The target is an ABM domain-containing protein from unclassified Alphaproteobacteria.

Target sequence: MAVTVIAKVKAEQGMATIWVSAFKEILPDTRVYEANISIELIQNQDDLSVLLPIEQWETRAQYENYLTWRTEIGTLPKIVEQIHGPPNIRYFNPTDS

Starting binder sequence: NKEREEMMKVAFALQKLLMKATGKDADEVTQKDPATVFKALGGEEGVLNELRAVIKEEGVDVDIDDLSPSNKDLLKIIIKGMAKANQ

Structure prediction before any mutation:
């Protein structure tokens, strides 16, 4: 069953543009990772510090494998956690609505 | 954490660079501005040179030529992402 993953990240005031630039460099690798269906980075219009990677994966377990891989080989997710605190990650079923 | 503080100093200087290059306040800088600034400054080396100048001008206590390996990699990621900031 496909899963939608929403990983809320809050930037320091005025810093979202810097982190969006970092995401623009790394997200192409996410889009070609096994079982990724899509990923889009969106920004809250009422709070520009709030960034949401909206992701679709074939299974939750494959997303968790991807996250393990990012942690083991890349420093960006770890650095983002240290700078902004851990992302708020939530998992959703498609409802066909 | 010294690496987090170091990177926050770099990020602060990068935001000041964007503000200086565009003439905008921090909340007016848009997601399209990094690519415009990257091109105007002549690419990666131009951005790094201007970043060094901004660090000096703002009195930021960081040396981008002596960053931790992790922060050096992250700065490279950010600058490469600046080049891609269309759409």
């Amino acid at each position: 069953m496909a899963v939608t993953v929403i990983a809320k990240v809050k930037a320091e005031q005025g810093m979202a543009t810097i982190w969006v630039s970092a995401f623009k460099e790394i997200l192409p690798d996410t889009r070609v990772y096994e079982a990724n269906i899509s990923i889009e980075l969106i920004q809250n219009q009422d709070d520009l510090s709030v960034l949401l990677p909206i992701e679709q994966w074939e299974t939750r377990a494959q997303y968790e494998n991807y996250l393990t891989w990012r942690t083991e080989i890349g420093t960006l997710p770890k650095i983002v956690e240290q700078i902004h605190g851990p992302p708020n990650i939530r998992y959703f079923n498609p409802t066909d609505s | 954490n010294k690496e987090r503080e170091e990177m926050m100093k770099v990020a602060f200087a990068l935001q000041k660079l964007l503000m200086k290059a565009t003439g905008k306040d921090a909340d007016e800088v848009t997601q399209k501005d990094p690519a415009t600034v990257f091109k105007a400054l002549g690419g990666e080396e131009g951005v790094l040179n201007e970043l060094r100048a901004v660090i000096k001008e703002e009195g930021v206590d960081v040396d981008i030529d002596d960053l931790s390996p992790s922060n050096k990699d992250l700065l490279k990621i950010i600058i490469k992402g600046m080049a891609k900031a269309n759409q």

All structures and binding changes here are computer predictions, not laboratory measurements.

## Design 1

Binder I78, in helix 4, rests against target I18 and A22. Would I78M hurt the binder's grip?

Result: Yes, predicted binding weakens sharply, so the starting binder remains the incumbent, the best design so far. Methionine reaches target I18 and W19 but leaves A22. Its flexible chain may fit this hydrophobic patch less snugly.

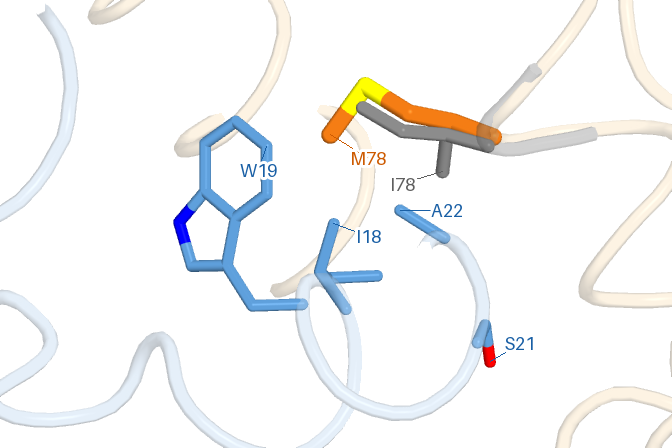
I78M beside target I18, W19, S21 and A22, with the old side chain gray, the new one orange and target residues blue. Dashes in these pictures mark polar contacts in a single prediction; the text counts only contacts that most of the models share.

## Design 2

Binder loop residue Q31 touches target V20 and hydrogen-bonds to Q43, while binder L74, in helix 4, contacts target I79. How do Q31V and L74K affect recognition?

Result: Predicted recognition suffers, and both are dropped. Valine keeps target V20 but cannot hydrogen-bond to Q43. Lysine leaves target I79 for K78 and a hydrogen bond to Q82. Either the lost polar bond or the lost hydrophobic contact could be responsible.

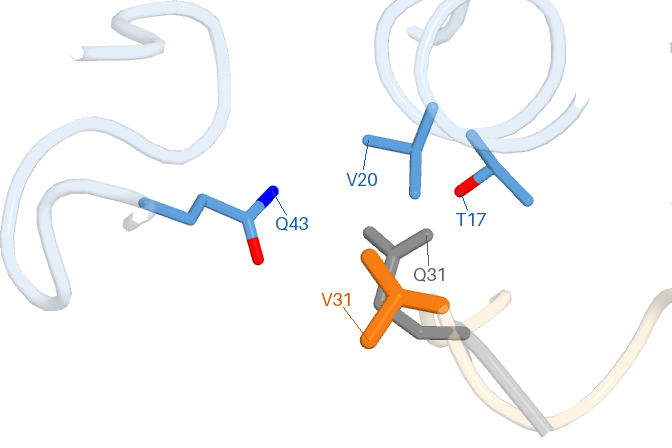
Q31V with target T17, V20 and Q43.

## Design 3

In helix 4, binder L74 meets target I79, and binder I77 meets target A22 and E25. Are L74I and I77P likely to strengthen binding?

Result: No, the pair is predicted to weaken it and is discarded. Isoleucine retains target I79, while proline touches target E25 and I26 but loses A22. Proline may strain the helix, though it is not tested alone.

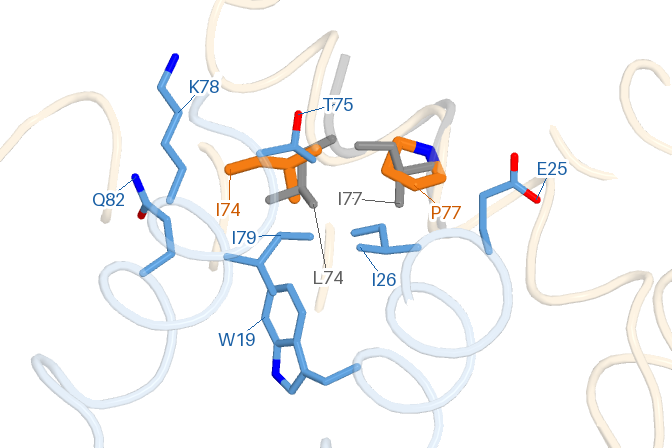
L74I and I77P near target E25, I26 and I79.

## Design 4

In helix 1, binder E3 has no lasting target contact, and binder F12 lies against target M15. Can I order E3D with F12R without worrying about losing binding?

Result: Yes, predicted binding improves, and this becomes the incumbent. Arginine keeps target M15 and adds a salt bridge to target E12, while the aspartate makes no stable contact. The bridge is a plausible cause, but the mutations arrive together.

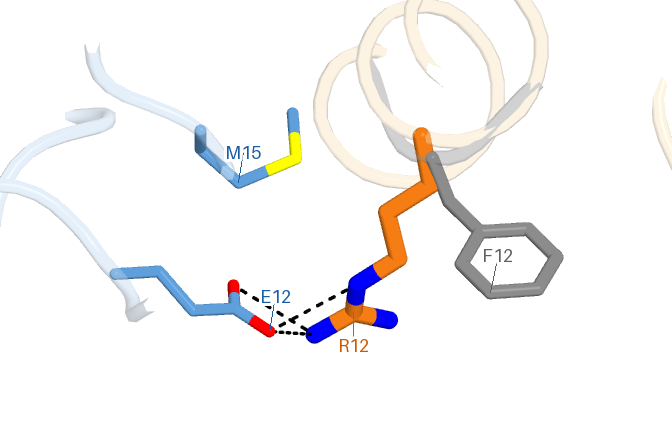
F12R with target E12 and M15.

## Design 5

Binder M7, in helix 1, leans on target Q82. Would M7Q loosen the binder's hold?

Result: Yes, modelled binding weakens, so M7 stays. Glutamine contacts target I83 instead, and binder R4 loses its hydrogen bond to the backbone of target E81. A polar side chain may seat this end of the helix less well.

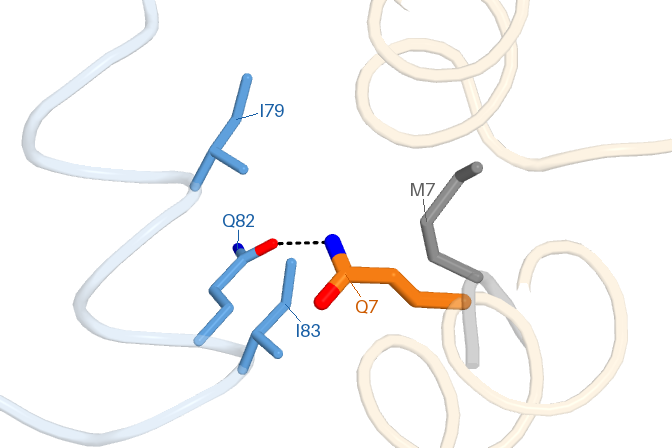
M7Q with target I79, Q82 and I83.

## Design 6

Binder M82, in helix 4, only grazes target S21. What does M82N do to recognition?

Result: Predicted recognition suffers badly, and M82 is retained. Asparagine gains a hydrogen bond to target S21, so the contacts do not explain the drop. Methionine may support the binder's own fold.

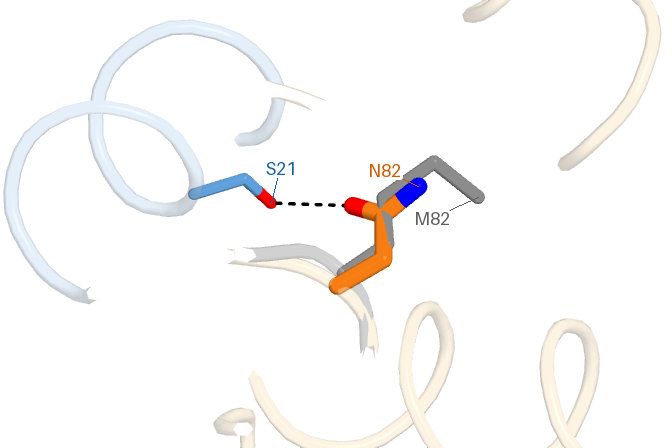
M82N beside target S21.

## Design 7

Binder R12 pairs with target E12 and touches M15, while binder N71, in helix 4, brushes target K78. Are R12M and N71K likely to tighten binding?

Result: No, they are predicted to weaken it, and neither is kept. Methionine preserves the target M15 contact but loses the salt bridge. The new lysine finds no steady partner and may be repelled by target K78. Either could contribute.

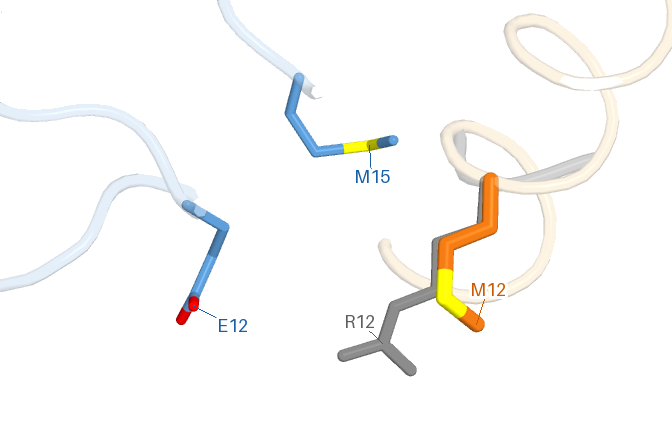
R12M with target E12 and M15.

## Design 8

Binder K80, in helix 4, lies along target E25. Can I order K80R without risking binding?

Result: Yes, predicted binding holds steady, though the incumbent stands. Arginine makes the same contact, and either long, positive side chain seems to suit this acidic neighbour.

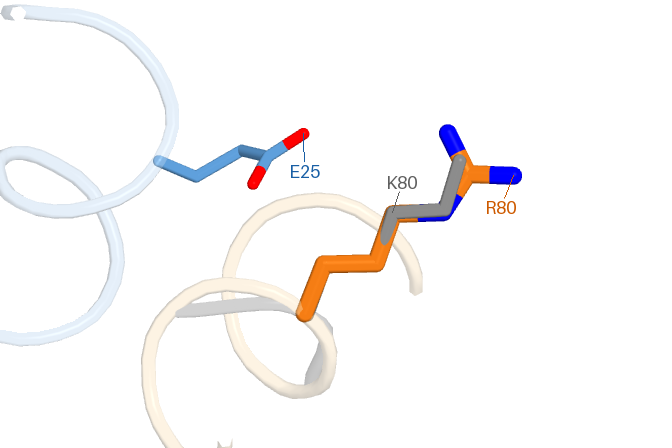
K80R beside target E25.

## Design 9

Binder loop residue D27 skims target G14 and L48, and binder K80 contacts target E25. Would D27N with K80R hurt the grip?

Result: No, binding is expected to stay level, and the incumbent is unchanged. Asparagine only brushes target Q13, G14 and L48, and arginine keeps E25. The charge at this peripheral loop position appears unimportant.

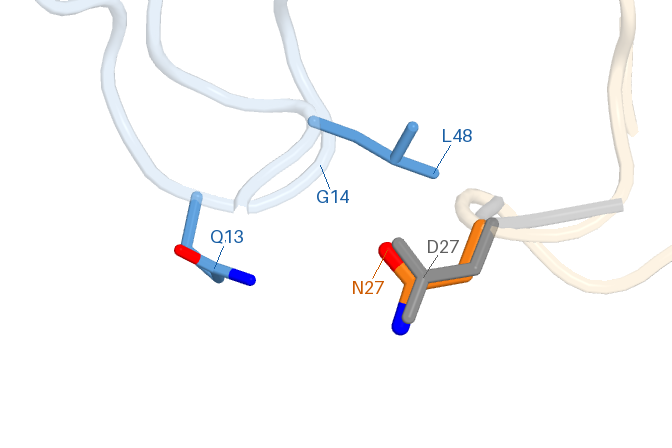
D27N with target Q13, G14 and L48.

## Design 10

Binder loop residue T30 scarcely reaches target T17, and binder I78 sits against target I18. How does recognition respond to T30L with I78G?

Result: Predicted recognition falls steeply, and both are rejected. The binder shifts, and its A11 loses target W19. Leucine contacts target T17 and S21 and makes a backbone hydrogen bond to K24, while glycine's backbone bonds to target S21. Removing the side chain that covers target I18 is a likely cause, though T30L may contribute.

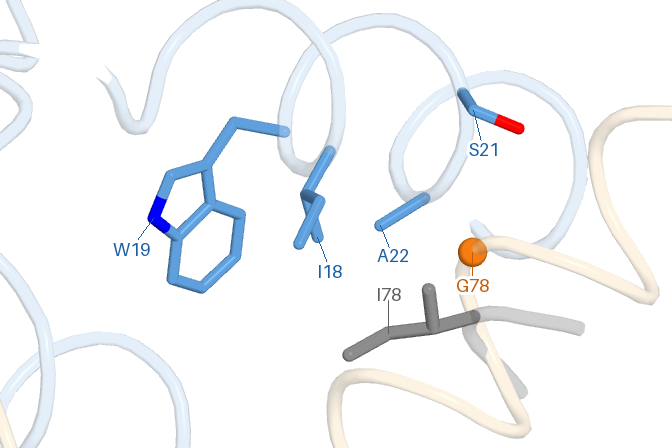
I78G with target I18, W19, S21 and A22.

## Design 11

Binder A85, late in helix 4, makes a backbone hydrogen bond to target K24. Is A85E likely to strengthen binding?

Result: No, it is predicted to be neutral and is left out. Glutamate finds no steady partner, but binder N86 now hydrogen-bonds to target K24, perhaps compensating.

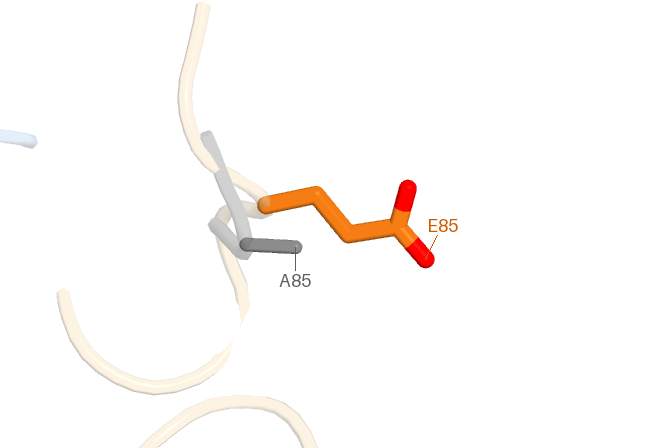
A85E, with no target residue close enough to be drawn.

## Design 12

Binder P34, in helix 2, rests on target T17, and binder K80 on target E25. Can I safely order P34R with K80A?

Result: No, predicted binding drops heavily, and neither carries forward. Arginine hydrogen-bonds to target T17, and alanine still touches E25. Losing proline's rigidity or the positive charge beside target E25 could explain the drop.

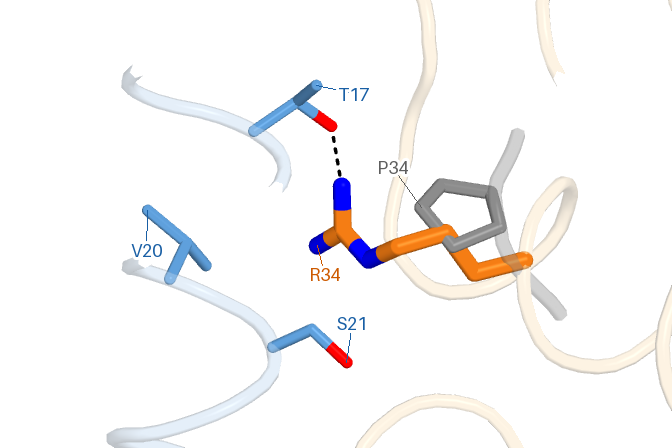
P34R with target T17, V20 and S21.

## Design 13

Binder A11, in helix 1, touches target W19. Would A11L weaken the grip?

Result: No, it is predicted to improve it, and A11L joins the incumbent. Leucine reaches both target W19 and Q82, and binder R4 and M8 gain backbone hydrogen bonds to that glutamine. The larger hydrophobic side chain probably fills spare room, and the gain comes despite binder R12 losing its salt bridge.

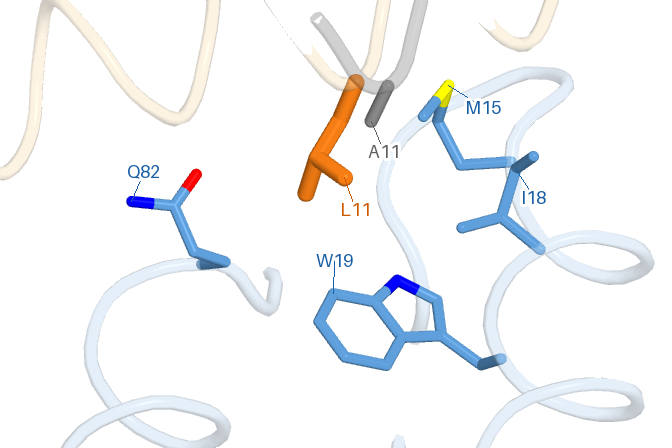
A11L with target M15, I18, W19 and Q82.

## Design 14

Binder R12 now just grazes target M15. Binder K84, in helix 4, contacts target K24 and forms a salt bridge with E25. What do R12L and K84R mean for recognition?

Result: Predicted recognition is essentially the same, so the incumbent stays. Leucine likewise grazes target M15, and arginine reproduces the lysine's contacts. With its salt bridge already gone, binder R12 probably has little to lose.

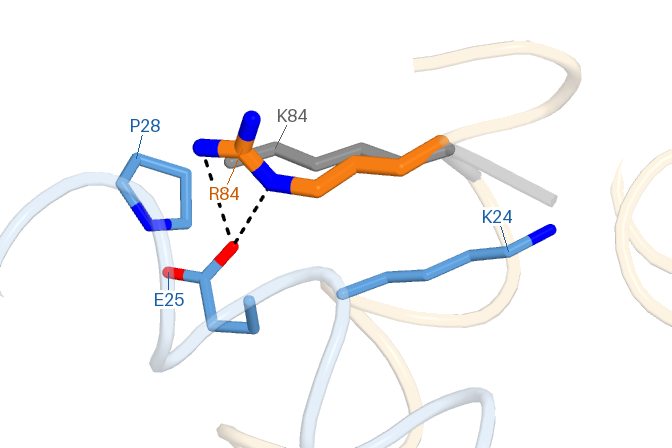
K84R with target K24, E25 and P28.

## Design 15

Binder R4, in helix 1, lies against target E81, hydrogen-bonds to its backbone and makes a backbone bond to target Q82. Is R4K likely to strengthen binding?

Result: No, the prediction is neutral, and R4 remains. Lysine loses only the hydrogen bond to target E81, suggesting that bond is dispensable.

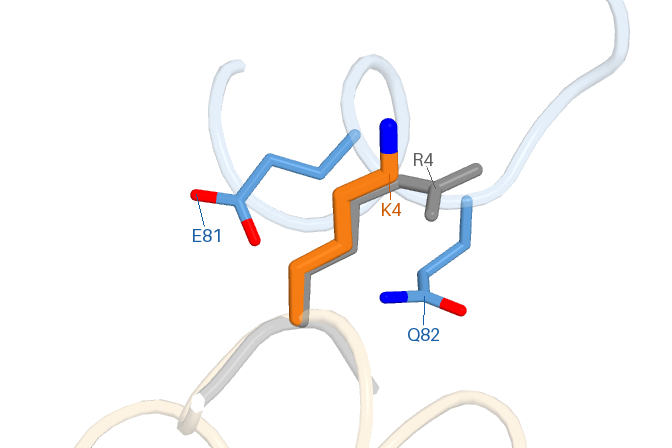
R4K with target E81 and Q82.

## Design 16

In helix 4, binder S70 touches and hydrogen-bonds to target K78, while binder K84 contacts target K24 and pairs with E25. Can I order S70G with K84G without losing binding?

Result: Yes, predicted binding holds, although neither is adopted. The glycines merely skim target K78 and K24, and the salt bridges from binder K84 and D3 disappear. These polar contacts may add little because water competes for them.

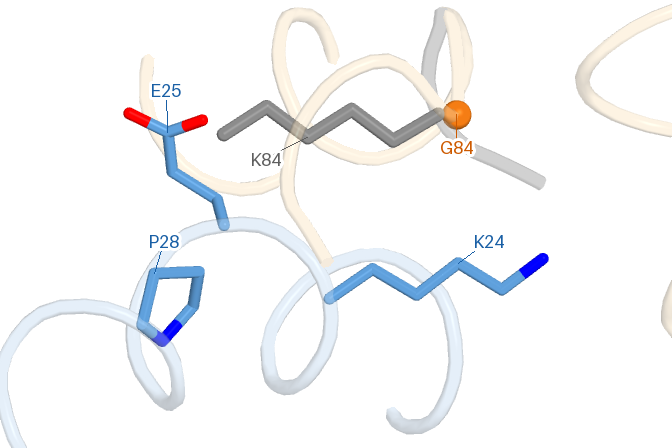
K84G with target K24, E25 and P28.

## Design 17

Binder I78 contacts target I18 and A22, and the binder's terminal Q87 brushes target K24. Would I78F with Q87L hurt the grip?

Result: No, binding is expected to hold steady, and the incumbent stands. Phenylalanine covers target I18, W19 and A22, while leucine makes a backbone hydrogen bond to target K24. Keeping A22 may help the ring succeed where methionine does not, although the surrounding binder also differs.

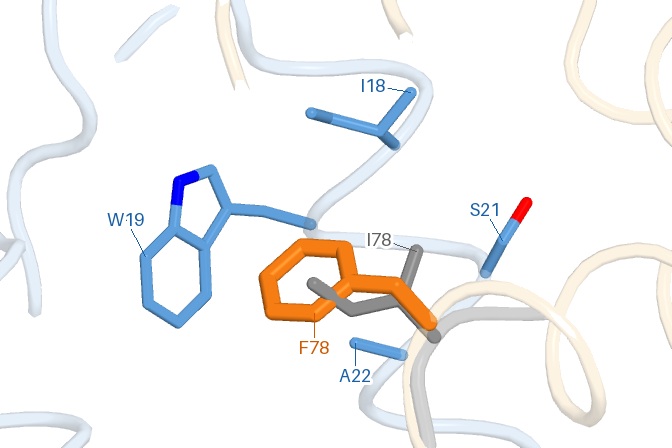
I78F with target I18, W19, S21 and A22.

## The final design

The best overall is design 13, carrying E3D, A11L and F12R. Its modelled interface is confident, and its predicted binding is far better than the starting binder's.

Final sequence: NKDREEMMKVLRALQKLLMKATGKDADEVTQKDPATVFKALGGEEGVLNELRAVIKEEGVDVDIDDLSPSNKDLLKIIIKGMAKANQ

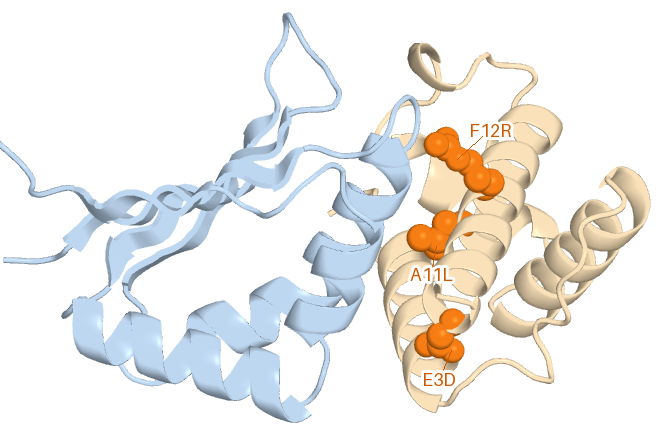
The final complex, with the target pale blue, the binder pale orange and side chains that differ from the start as orange spheres.

## What this target wants

The predictions favor hydrophobic coverage of target I18, W19 and A22, supplied by binder L11, L14, L74, I77 and I78. Position 11 does better with leucine than alanine. Position 78 suits isoleucine and appears to tolerate phenylalanine, whereas methionine fares poorly. Methionine is preferred to the polar replacements tried at binder position 7, against target Q82, and at binder position 82, despite its slight contact.

Charged and polar positions are often more forgiving. Lysine and arginine serve equally at binder positions 4 and 80, and position 84 even accepts glycine. Arginine at binder position 12 can pair with target E12 but seems replaceable once L11 is present.

The predictions discourage trading hydrophobic side chains for hydrogen bonds. They also suggest caution with proline at binder position 77, glycine at 78, lysine at 71 or 74, and replacing P34 or shortening K80, although each of these is seen only alongside another mutation.